# Designing a nanobody against nucleoid-associated protein H0X64_09110

Target, bacterial nucleoid-associated protein H0X64_09110: MADFMKILQQAQEMQGRIEKMQQDLEAITVHGSAGGGLVTVEANGKGTVTRVKIDPSVVKGDDVEMLEDLVQVAVAEAQKKAQEEQQREMGKAAGGLPLPFNLPF

Starting binder, a nanobody numbered sequentially along its chain: QVQLVESGGGLVQAGGSLRLSCAASGFTGPPLRNAWYRQAPGKEREWVAAIRGSGGKIKYADSVKGRFTISRDNAKNTVYLQMNSLKPEDTAVYYCYVLQSSNYWGQGTQVTVSA

Predicted complex (target, then binder):
């Protein structure tokens, strides 16, 4: 009975840490770019894209594929950096506590 | 391991020609784009020519249209920039660039065009 109550308390503490982790991640900004800055992307630590900037020189003409290629790589880089932030923050949230179940993400 | 090795830079008089080469290795397939950039002293790096890996679509900056030609030898994994009718304004460090899973840059080769 006491061991069950201790597990419940640890689960509630972990939930609080996860909520703080998510708030901390939203405050983090990461960047991706392609083409030496022709396209730049901002995302938060959760991987949500929050801004895209496109140099007008790649918008002109009929080569939309160049713009698409640049956006693809810039977004991928920003999201990779967000995943690295998530891993770092997940390590802080899980620091030393036993985890009776998988983390929410 | 991705490597981009540039060559062909040098000193040339106005009106002359140079051919730059960029040998690429360590890529597992065609890139999304190959490109050449240049950076003149005190200026920001600027894009000059690009070729799409699939389909070979080519685009030039207005400042070099009609004078520069980008091409790719798929068998050698080498991209070329043929530069004709060179002007002193073309003096810059020229960088090879590959867009694929990430951004890849060469170390640059100097092109100097004397009046």
């Amino acid at each position: 009975m006491a061991d069950f109550m201790k597990i419940l308390q640890q689960a509630q503490e972990m939930q609080g840490r996860i909520e703080k982790m998510q708030q901390d991640l939203e405050a983090i900004t990461v960047h991706g770019s392609a083409g030496g800055g022709l396209v730049t992307v901002e995302a938060n630590g959760k991987g949500t894209v929050t801004r895209v900037k496109i140099d007008p020189s790649v918008v002109k003409g009929d080569d939309v594929e160049m713009l698409e290629d640049l956006v693809q790589v810039a977004v991928a880089e920003a999201q990779k950096k967000a995943q690295e932030e998530q891993q770092r923050e997940m390590g802080k949230a899980a620091g030393g506590l036993p985890l009776p179940f998988n983390l929410p993400f | 391991q991705v490597q981009l090795v540039e060559s062909g830079g040098g000193l040339v008089q106005a009106g002359g020609s140079l051919r730059l080469s960029c040998a690429a290795s360590g890529f597992t397939g065609p890139p999304l784009r190959n490109a050449w950039y240049r950076q003149a002293p005190g200026k920001e790096r600027e894009w000059v020519a690009a070729i799409r890996g699939s389909g070979g679509k080519i685009k030039y900056a207005d400042s070099v249209k009609g004078r520069f030609t980008i091409s790719r030898d798929n068998a050698k994994n080498t991209v070329y920039l043929q530069m004709n009718s060179l002007k002193p304004e073309d003096t810059a460090v020229y960088y090879c660039y590959v867009l694929q899973s990430s951004n890849y840059w060469g170390q640059g080769t100097q092109v100097t065009v004397s009046a």

All structures and binding changes here are computed predictions, not measurements.

## The CDR2 and CDR3 contacts

Q: Label the binder with Lys57 to Met, Leu99 to Tyr and Asn103 to Arg as a gain, loss or neutral. Lys57 meets target Asp62 and Asp63, Leu99 rests against target Asp69, Leu70 and Val73, and Asn103 hydrogen-bonds to target Ser33, Gly35 and Glu77.

A: A large predicted loss, with no reliable bound structure. Larger side chains at 99 and 103 may crowd the interface. The starting design remains the reference, our best so far.

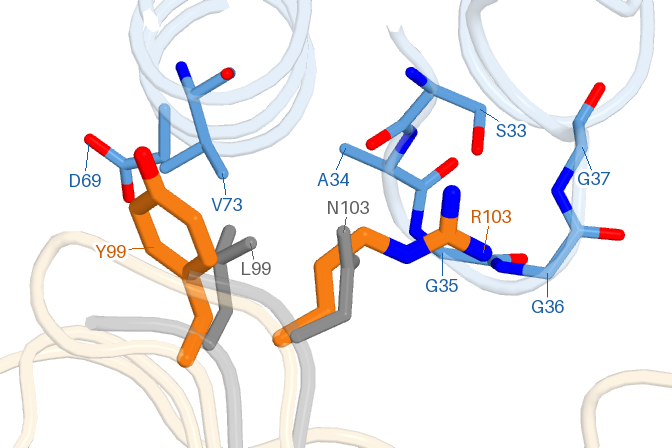
Leu99 to Tyr and Asn103 to Arg, overlaid on the earlier pose near target Gly35 and Val73, with old side chains gray, new ones orange and target residues blue. Throughout, dashed lines are the polar contacts of just the one model drawn; a bond that most other predictions lack is treated as absent in the text.

Q: If we introduce Arg33 to Leu, Lys59 to Arg and Gln100 to Phe, should the binder improve? Arg33 touches target Met66 and forms salt bridges with Asp63 and Asp69. Lys59 bonds to the target's Lys60 backbone, and Gln100 grazes its Val73.

A: No, expect no meaningful change, so the reference stays. Leu33 keeps only Met66, while Arg59 reaches target Ser57, Asp63 and Met66. Either the lost salt bridges matter little or the new contacts offset them.

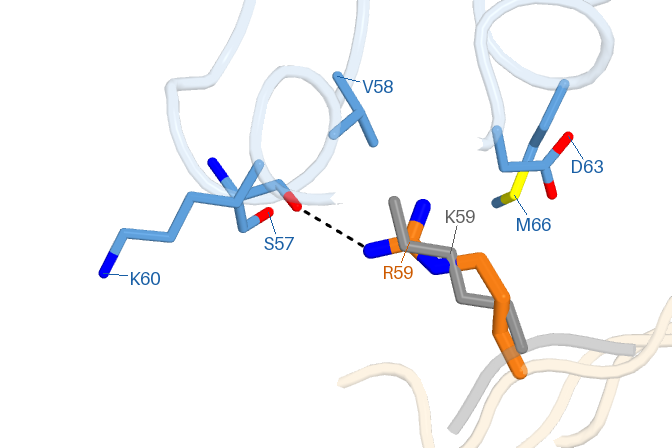
Lys59 to Arg beside target Ser57, Asp63 and Met66.

## Around target Met66

Q: Weaker or stronger: the binder with Arg33 to Ile and Ser102 to Gly? Arg33 pairs with target Asp63 and Asp69 and touches Met66, while Ser102 brushes target Val73 and Glu77.

A: Stronger, the model predicts, and this becomes the reference. Ile33 lies against target Met66, Asp69 and Leu70, and binder Trp47 gains a hydrogen bond to target Ser57. A branched hydrophobic side chain may suit this partly greasy helix face, though Gly102 could also contribute.

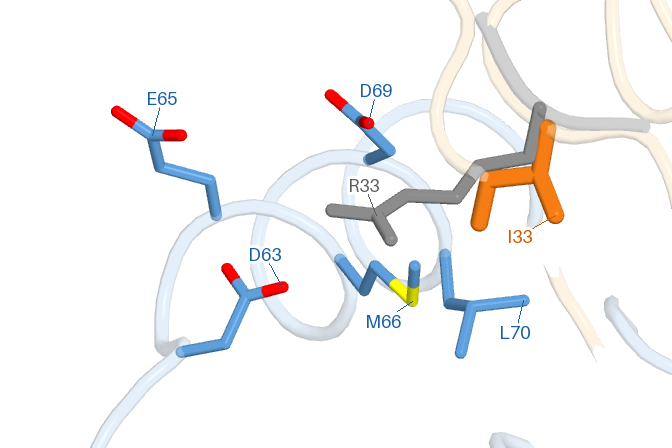
Arg33 to Ile beside target Met66, Asp69 and Leu70.

Q: Would Ile58 to Asp and Lys59 to His change binding? Ile58 skims target Met66, while Lys59 bonds to the target backbone at Val58 and Lys60 and touches Asp63 and Met66.

A: No, predicted binding is essentially the same, and the reference stands. Asp58 has no lasting contact. His59 touches target Gly61 and Met66 and hydrogen-bonds to Asp63, perhaps replacing what lysine supplied.

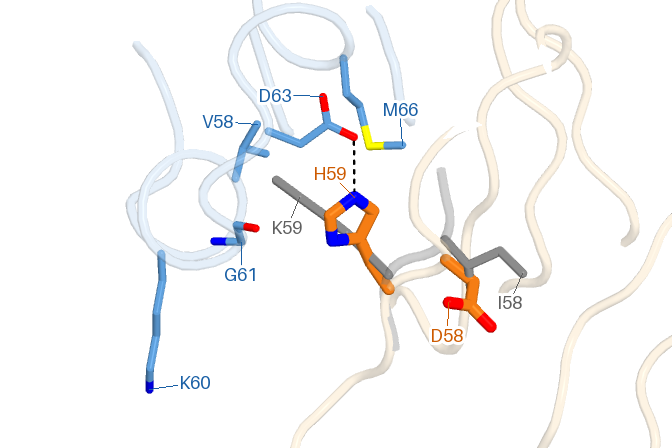
Lys59 to His and Ile58 to Asp near target Gly61, Asp63 and Met66.

Q: Gain, loss or neutral: Ile33 to Leu, Gly55 to Ser and Ile58 to Thr? Ile33 contacts target Met66, Asp69 and Leu70, Gly55 has no steady partner, and Ile58 skims Met66.

A: A predicted loss, so the swaps are dropped. Leu33 again reaches only Met66, Ser55 grazes target Glu65, and Thr58 has no steady contact. Isoleucine's shape may fit position 33 better, though no swap is isolated.

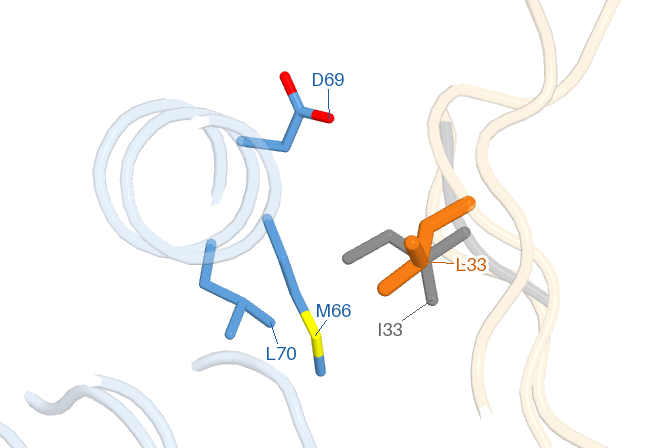
Ile33 to Leu beside target Met66, Asp69 and Leu70.

## The target helix from Glu65 to Glu77

Q: Should we expect improvement from Ile51 to Tyr, Lys57 to His and Leu99 to Phe? Ile51 grazes target Met66, Lys57 engages target Asp62 and Asp63, and Leu99 covers target Asp69, Leu70 and Val73.

A: No, expect a steep decline, and the reference holds. The model cannot settle on a complex. As in the first step, a ring at 99 may be too bulky, but the other swaps could also be responsible.

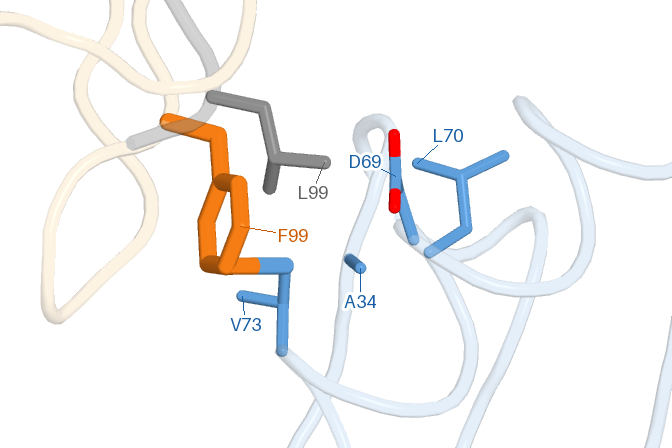
Leu99 to Phe near target Asp69, Leu70 and Val73.

Q: Weaker or stronger with Arg52 to Tyr and Asn103 to Trp? Arg52 forms salt bridges with target Glu65 and Asp69 and touches Met66. Asn103 bonds to target Ser33, Gly35 and Glu77.

A: Much weaker in the prediction, with no dependable pose, so neither is kept. Tyrosine cannot form those salt bridges, and tryptophan may be too large beside the target's glycine loop.

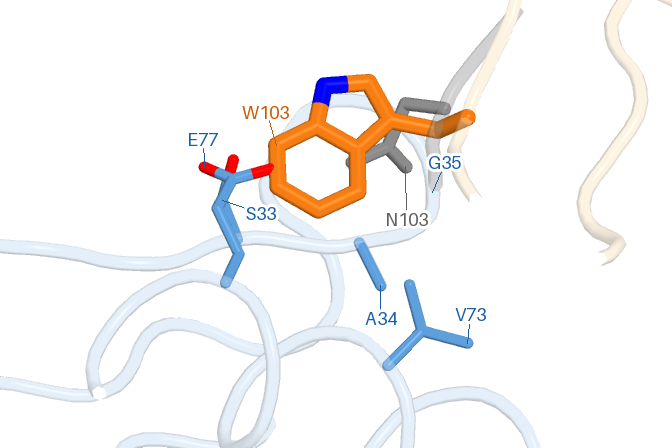
Asn103 to Trp, overlaid on the earlier pose near target Ser33, Gly35 and Glu77.

Q: Would Pro31 to Ile, Gly53 to Val and Ser101 to Asp make any difference? Only Ser101 meets the target, lightly, at Val73.

A: Yes, stronger binding is predicted, and this is the new reference. The contacts do not explain it: the new residues add none, and binder Ile33 even loses target Leu70.

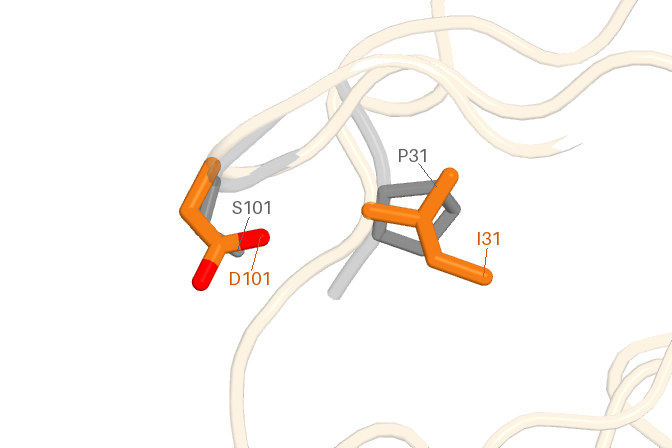
Ser101 to Asp and Pro31 to Ile, with no target residue close enough to draw.

Q: Label Leu32 to Arg, Lys57 to Tyr, Gln100 to Met and Gly102 to Leu as a gain, loss or neutral. Leu32 touches target Asp69, Lys57 touches target Asp63, and the other two skim target Val73.

A: A large predicted loss, leaving the reference in place. Arg32 gains a salt bridge to Asp69 and a hydrogen bond to target Gln72, but binder Arg52 trades Asp69 for Asp63. The arginines may compete, so an added salt bridge need not help.

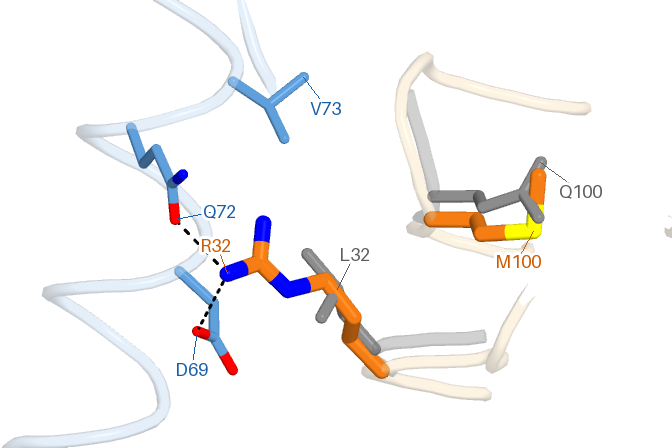
Leu32 to Arg and Gln100 to Met near target Asp69, Gln72 and Val73.

## The target's glycine loop and neighboring helix

Q: If we introduce Gly29 to Phe, Asn34 to Met, Gln100 to Ser and Asn103 to Asp, should the binder improve? The first two have no steady partner, Gln100 grazes target Val73, and Asn103 bonds to the target backbone at Ser33 and Gly35.

A: Yes, improvement is expected, and all four enter the reference. Asp103 nestles against target Ala34 and Gly35 and bonds to the backbone of Gly35 and Gly36. A carboxylate suits exposed backbone NH groups, which may explain the gain, although the other swaps could help without new contacts.

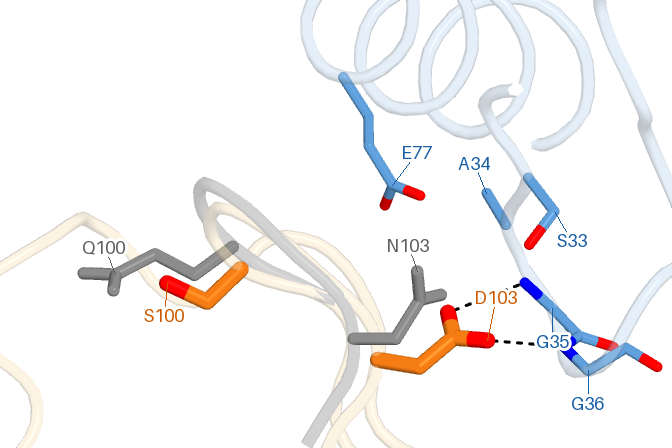
Asn103 to Asp and Gln100 to Ser near target Ala34, Gly35 and Gly36.

Q: Weaker or stronger with Arg52 to Lys, Leu99 to Glu and Asp103 to Gly? Arg52 pairs with target Glu65 and Asp69, Leu99 covers target Asp69, Leu70 and Val73, and Asp103 holds the target's glycine loop.

A: Far weaker by prediction, with no trustworthy complex, so the reference stays. Glu99 would bring negative charge beside Asp69, and Gly103 has no side chain to bond with the loop.

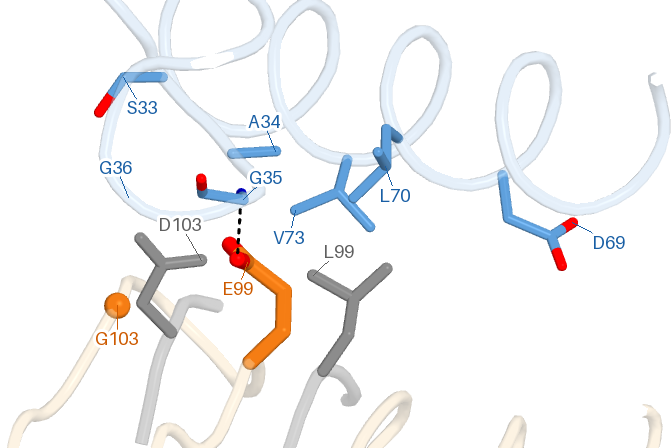
Leu99 to Glu and Asp103 to Gly near target Gly35, Asp69 and Val73.

Q: Would Ile58 to Ser and Leu99 to Ile alter binding? Ile58 brushes target Met66, and Leu99 sits on target Asp69, Leu70 and Val73.

A: Yes, the modelled binding is far weaker, no pose is convincing, and both are discarded. Since Asp58 was tolerated earlier, suspicion falls on position 99, where leucine's exact shape may matter.

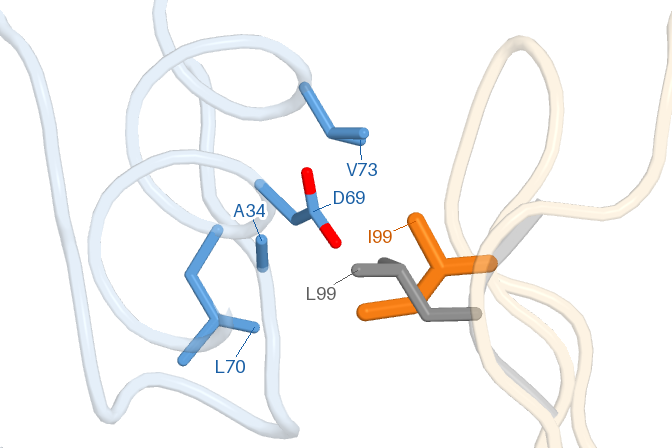
Leu99 to Ile near target Asp69, Leu70 and Val73.

## Target Glu65, Asp69 and Gly35

Q: Gain, loss or neutral: Arg52 to Asp, Tyr97 to Phe and Asp101 to Gly? Arg52 bridges target Glu65 and Asp69, Tyr97 touches target Gly35 and bonds to its backbone, and Asp101 grazes target Val73.

A: A predicted loss, so the reference is unchanged. Asp52 bonds to the target's Met66 backbone but sits near the like charge of Asp69. Phe97 still touches Gly35, without the hydroxyl's hydrogen bond. Both changes plausibly cost binding.

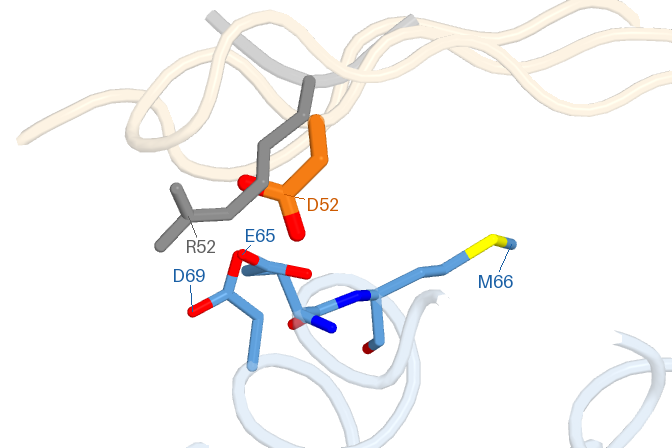
Arg52 to Asp beside target Glu65, Met66 and Asp69.

Q: Should Ile33 to Asp, Arg52 to Leu and Tyr97 to Asp improve the binder? Ile33 touches target Met66, Arg52 pairs with target Glu65 and Asp69, and Tyr97 holds target Gly35.

A: No, expect a severe decline, and none is kept. The bound structure becomes uncertain. Removing a positive charge and adding negative ones probably suits this acidic surface poorly.

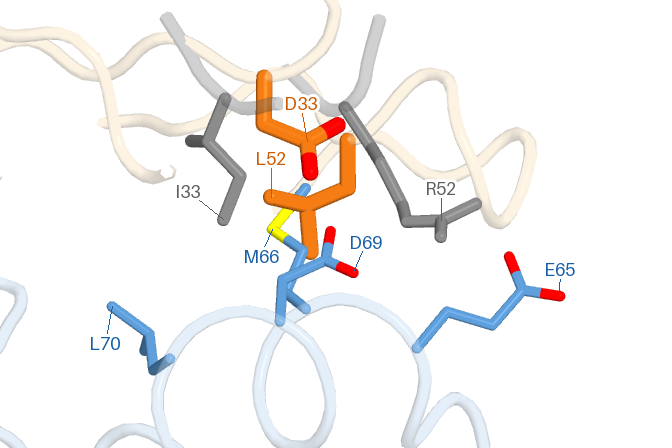
Arg52 to Leu and Ile33 to Asp, overlaid on the earlier pose near target Glu65, Met66 and Asp69.

Q: Weaker or stronger with Leu32 to Arg, Lys59 to Ile, Leu99 to Arg and Ser100 to Gly? Leu32 meets target Asp69, and Lys59 bonds to the target's Val58, Lys60 and Asp63 backbone. Leu99 covers target Asp69, Leu70 and Val73, which Ser100 also skims.

A: Much weaker, the model suggests, with no clear pose, so the reference remains. Ile59 cannot make those hydrogen bonds, and Arg99 would put charge against hydrophobic residues.

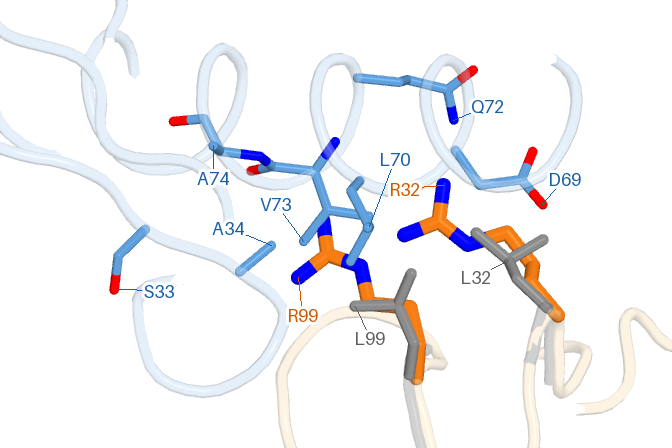
Leu99 to Arg and Leu32 to Arg, overlaid on the earlier pose near target Asp69, Leu70 and Val73.

## Target Met66 and the flanking loops

Q: Would Ile33 to Pro and Lys59 to Tyr change binding? Both old residues touch target Met66, and Lys59 also bonds to the target's Val58, Lys60 and Asp63 backbone.

A: Yes, far weaker binding is predicted, without a credible complex, and the pair is dropped. Proline may distort CDR1, while tyrosine may not reproduce lysine's backbone bonds.

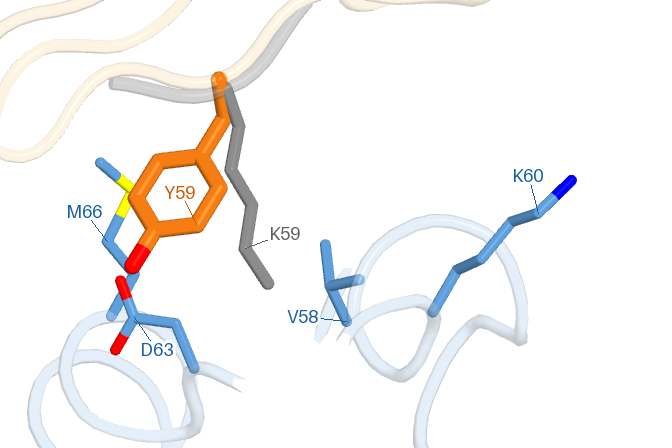
Lys59 to Tyr, overlaid on the earlier pose near target Val58, Lys60 and Asp63.

Q: Label Ala50 to Trp with Tyr97 to Gln as a gain, loss or neutral. Ala50 lies against target Met66, and Tyr97 against target Gly35, bonding to its backbone.

A: A large predicted loss, so we keep the reference. No reliable pose emerges. Tryptophan may leave Met66 no room, and glutamine lacks the ring that covers Gly35.

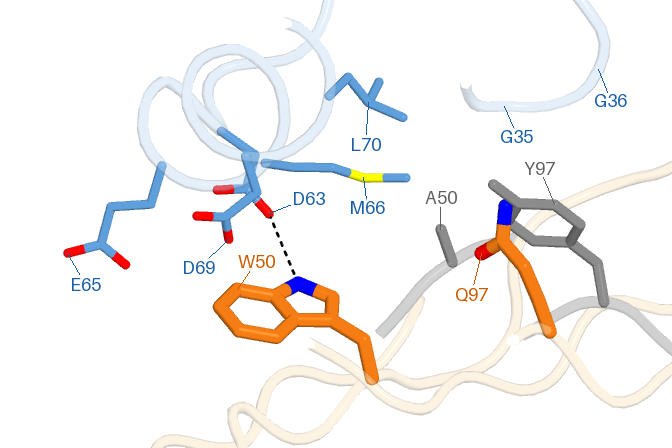
Tyr97 to Gln and Ala50 to Trp near target Gly35 and Met66.

Q: If we introduce Arg52 to Tyr and Asp103 to Gly, should the binder improve? Arg52 pairs with target Glu65 and Asp69, and Asp103 bonds to target Gly35 and Gly36.

A: No, expect a sharp decline, and the reference stands. The model finds no dependable placement, probably because polar anchors on both the helix and the loop are removed.

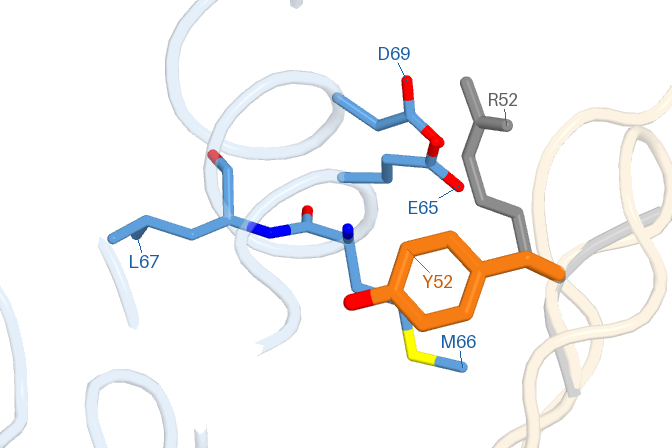
Arg52 to Tyr, overlaid on the earlier pose near target Glu65, Met66 and Asp69.

Q: Weaker or stronger with Tyr97 to Arg, Asp101 to Ser and Asp103 to Phe? Tyr97 and Asp103 both bond to the target's glycine loop, and Asp101 grazes target Val73.

A: Far weaker as modelled, with an unresolved pose, so these are left out. Ser101 was present in earlier references, which points to a lost grip on the loop at 97 and 103.

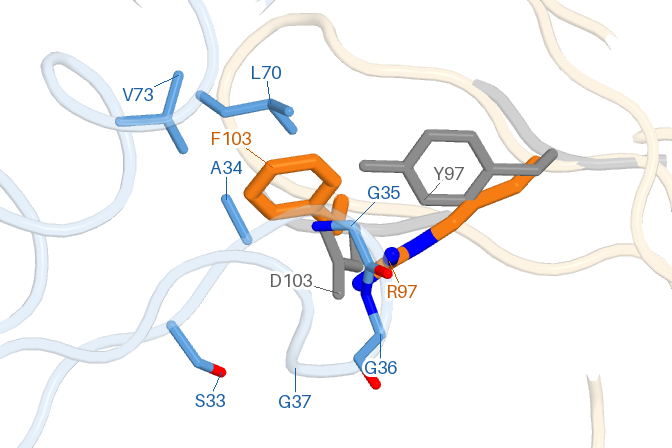
Asp103 to Phe and Tyr97 to Arg, overlaid on the earlier pose near target Ala34, Gly35 and Gly36.

## What this target wants

The best design carries Gly29 to Phe, Pro31 to Ile, Arg33 to Ile, Asn34 to Met, Gly53 to Val, Gln100 to Ser, Ser101 to Asp, Ser102 to Gly and Asn103 to Asp. It has a confidently modelled interface and is predicted to bind far better than the start.

Final binder: QVQLVESGGGLVQAGGSLRLSCAASGFTFPILIMAWYRQAPGKEREWVAAIRVSGGKIKYADSVKGRFTISRDNAKNTVYLQMNSLKPEDTAVYYCYVLSDGDYWGQGTQVTVSA

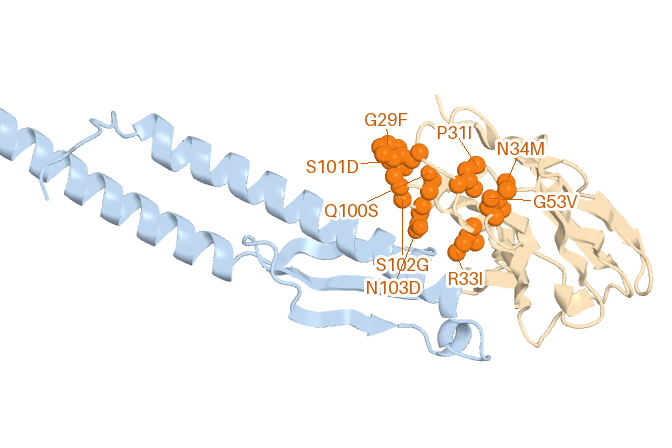
The whole final complex, with the target pale blue, the binder pale orange and changed side chains as orange spheres.

Along the target helix, the predictions favor compact hydrophobic binder residues: Ile33 and Ala50 at Met66, Leu32 at Asp69, and Leu99 over Leu70 and Val73. They also favor Arg52 pairing with target Glu65 and Asp69.

At the target's glycine loop, they favor hydrogen bonds to the backbone from binder Tyr37, Tyr97 and Asp103, with Trp105 against Gly36. Near target Val58 to Asp63, they favor a hydrogen-bond donor at binder position 59: lysine, with arginine and histidine apparently tolerated.

The predictions argue against replacing binder Leu99, Arg52 or Tyr97, adding bulk at 50 or 103, or placing arginine at 32. Because swaps always came in groups, each of these preferences is an inference.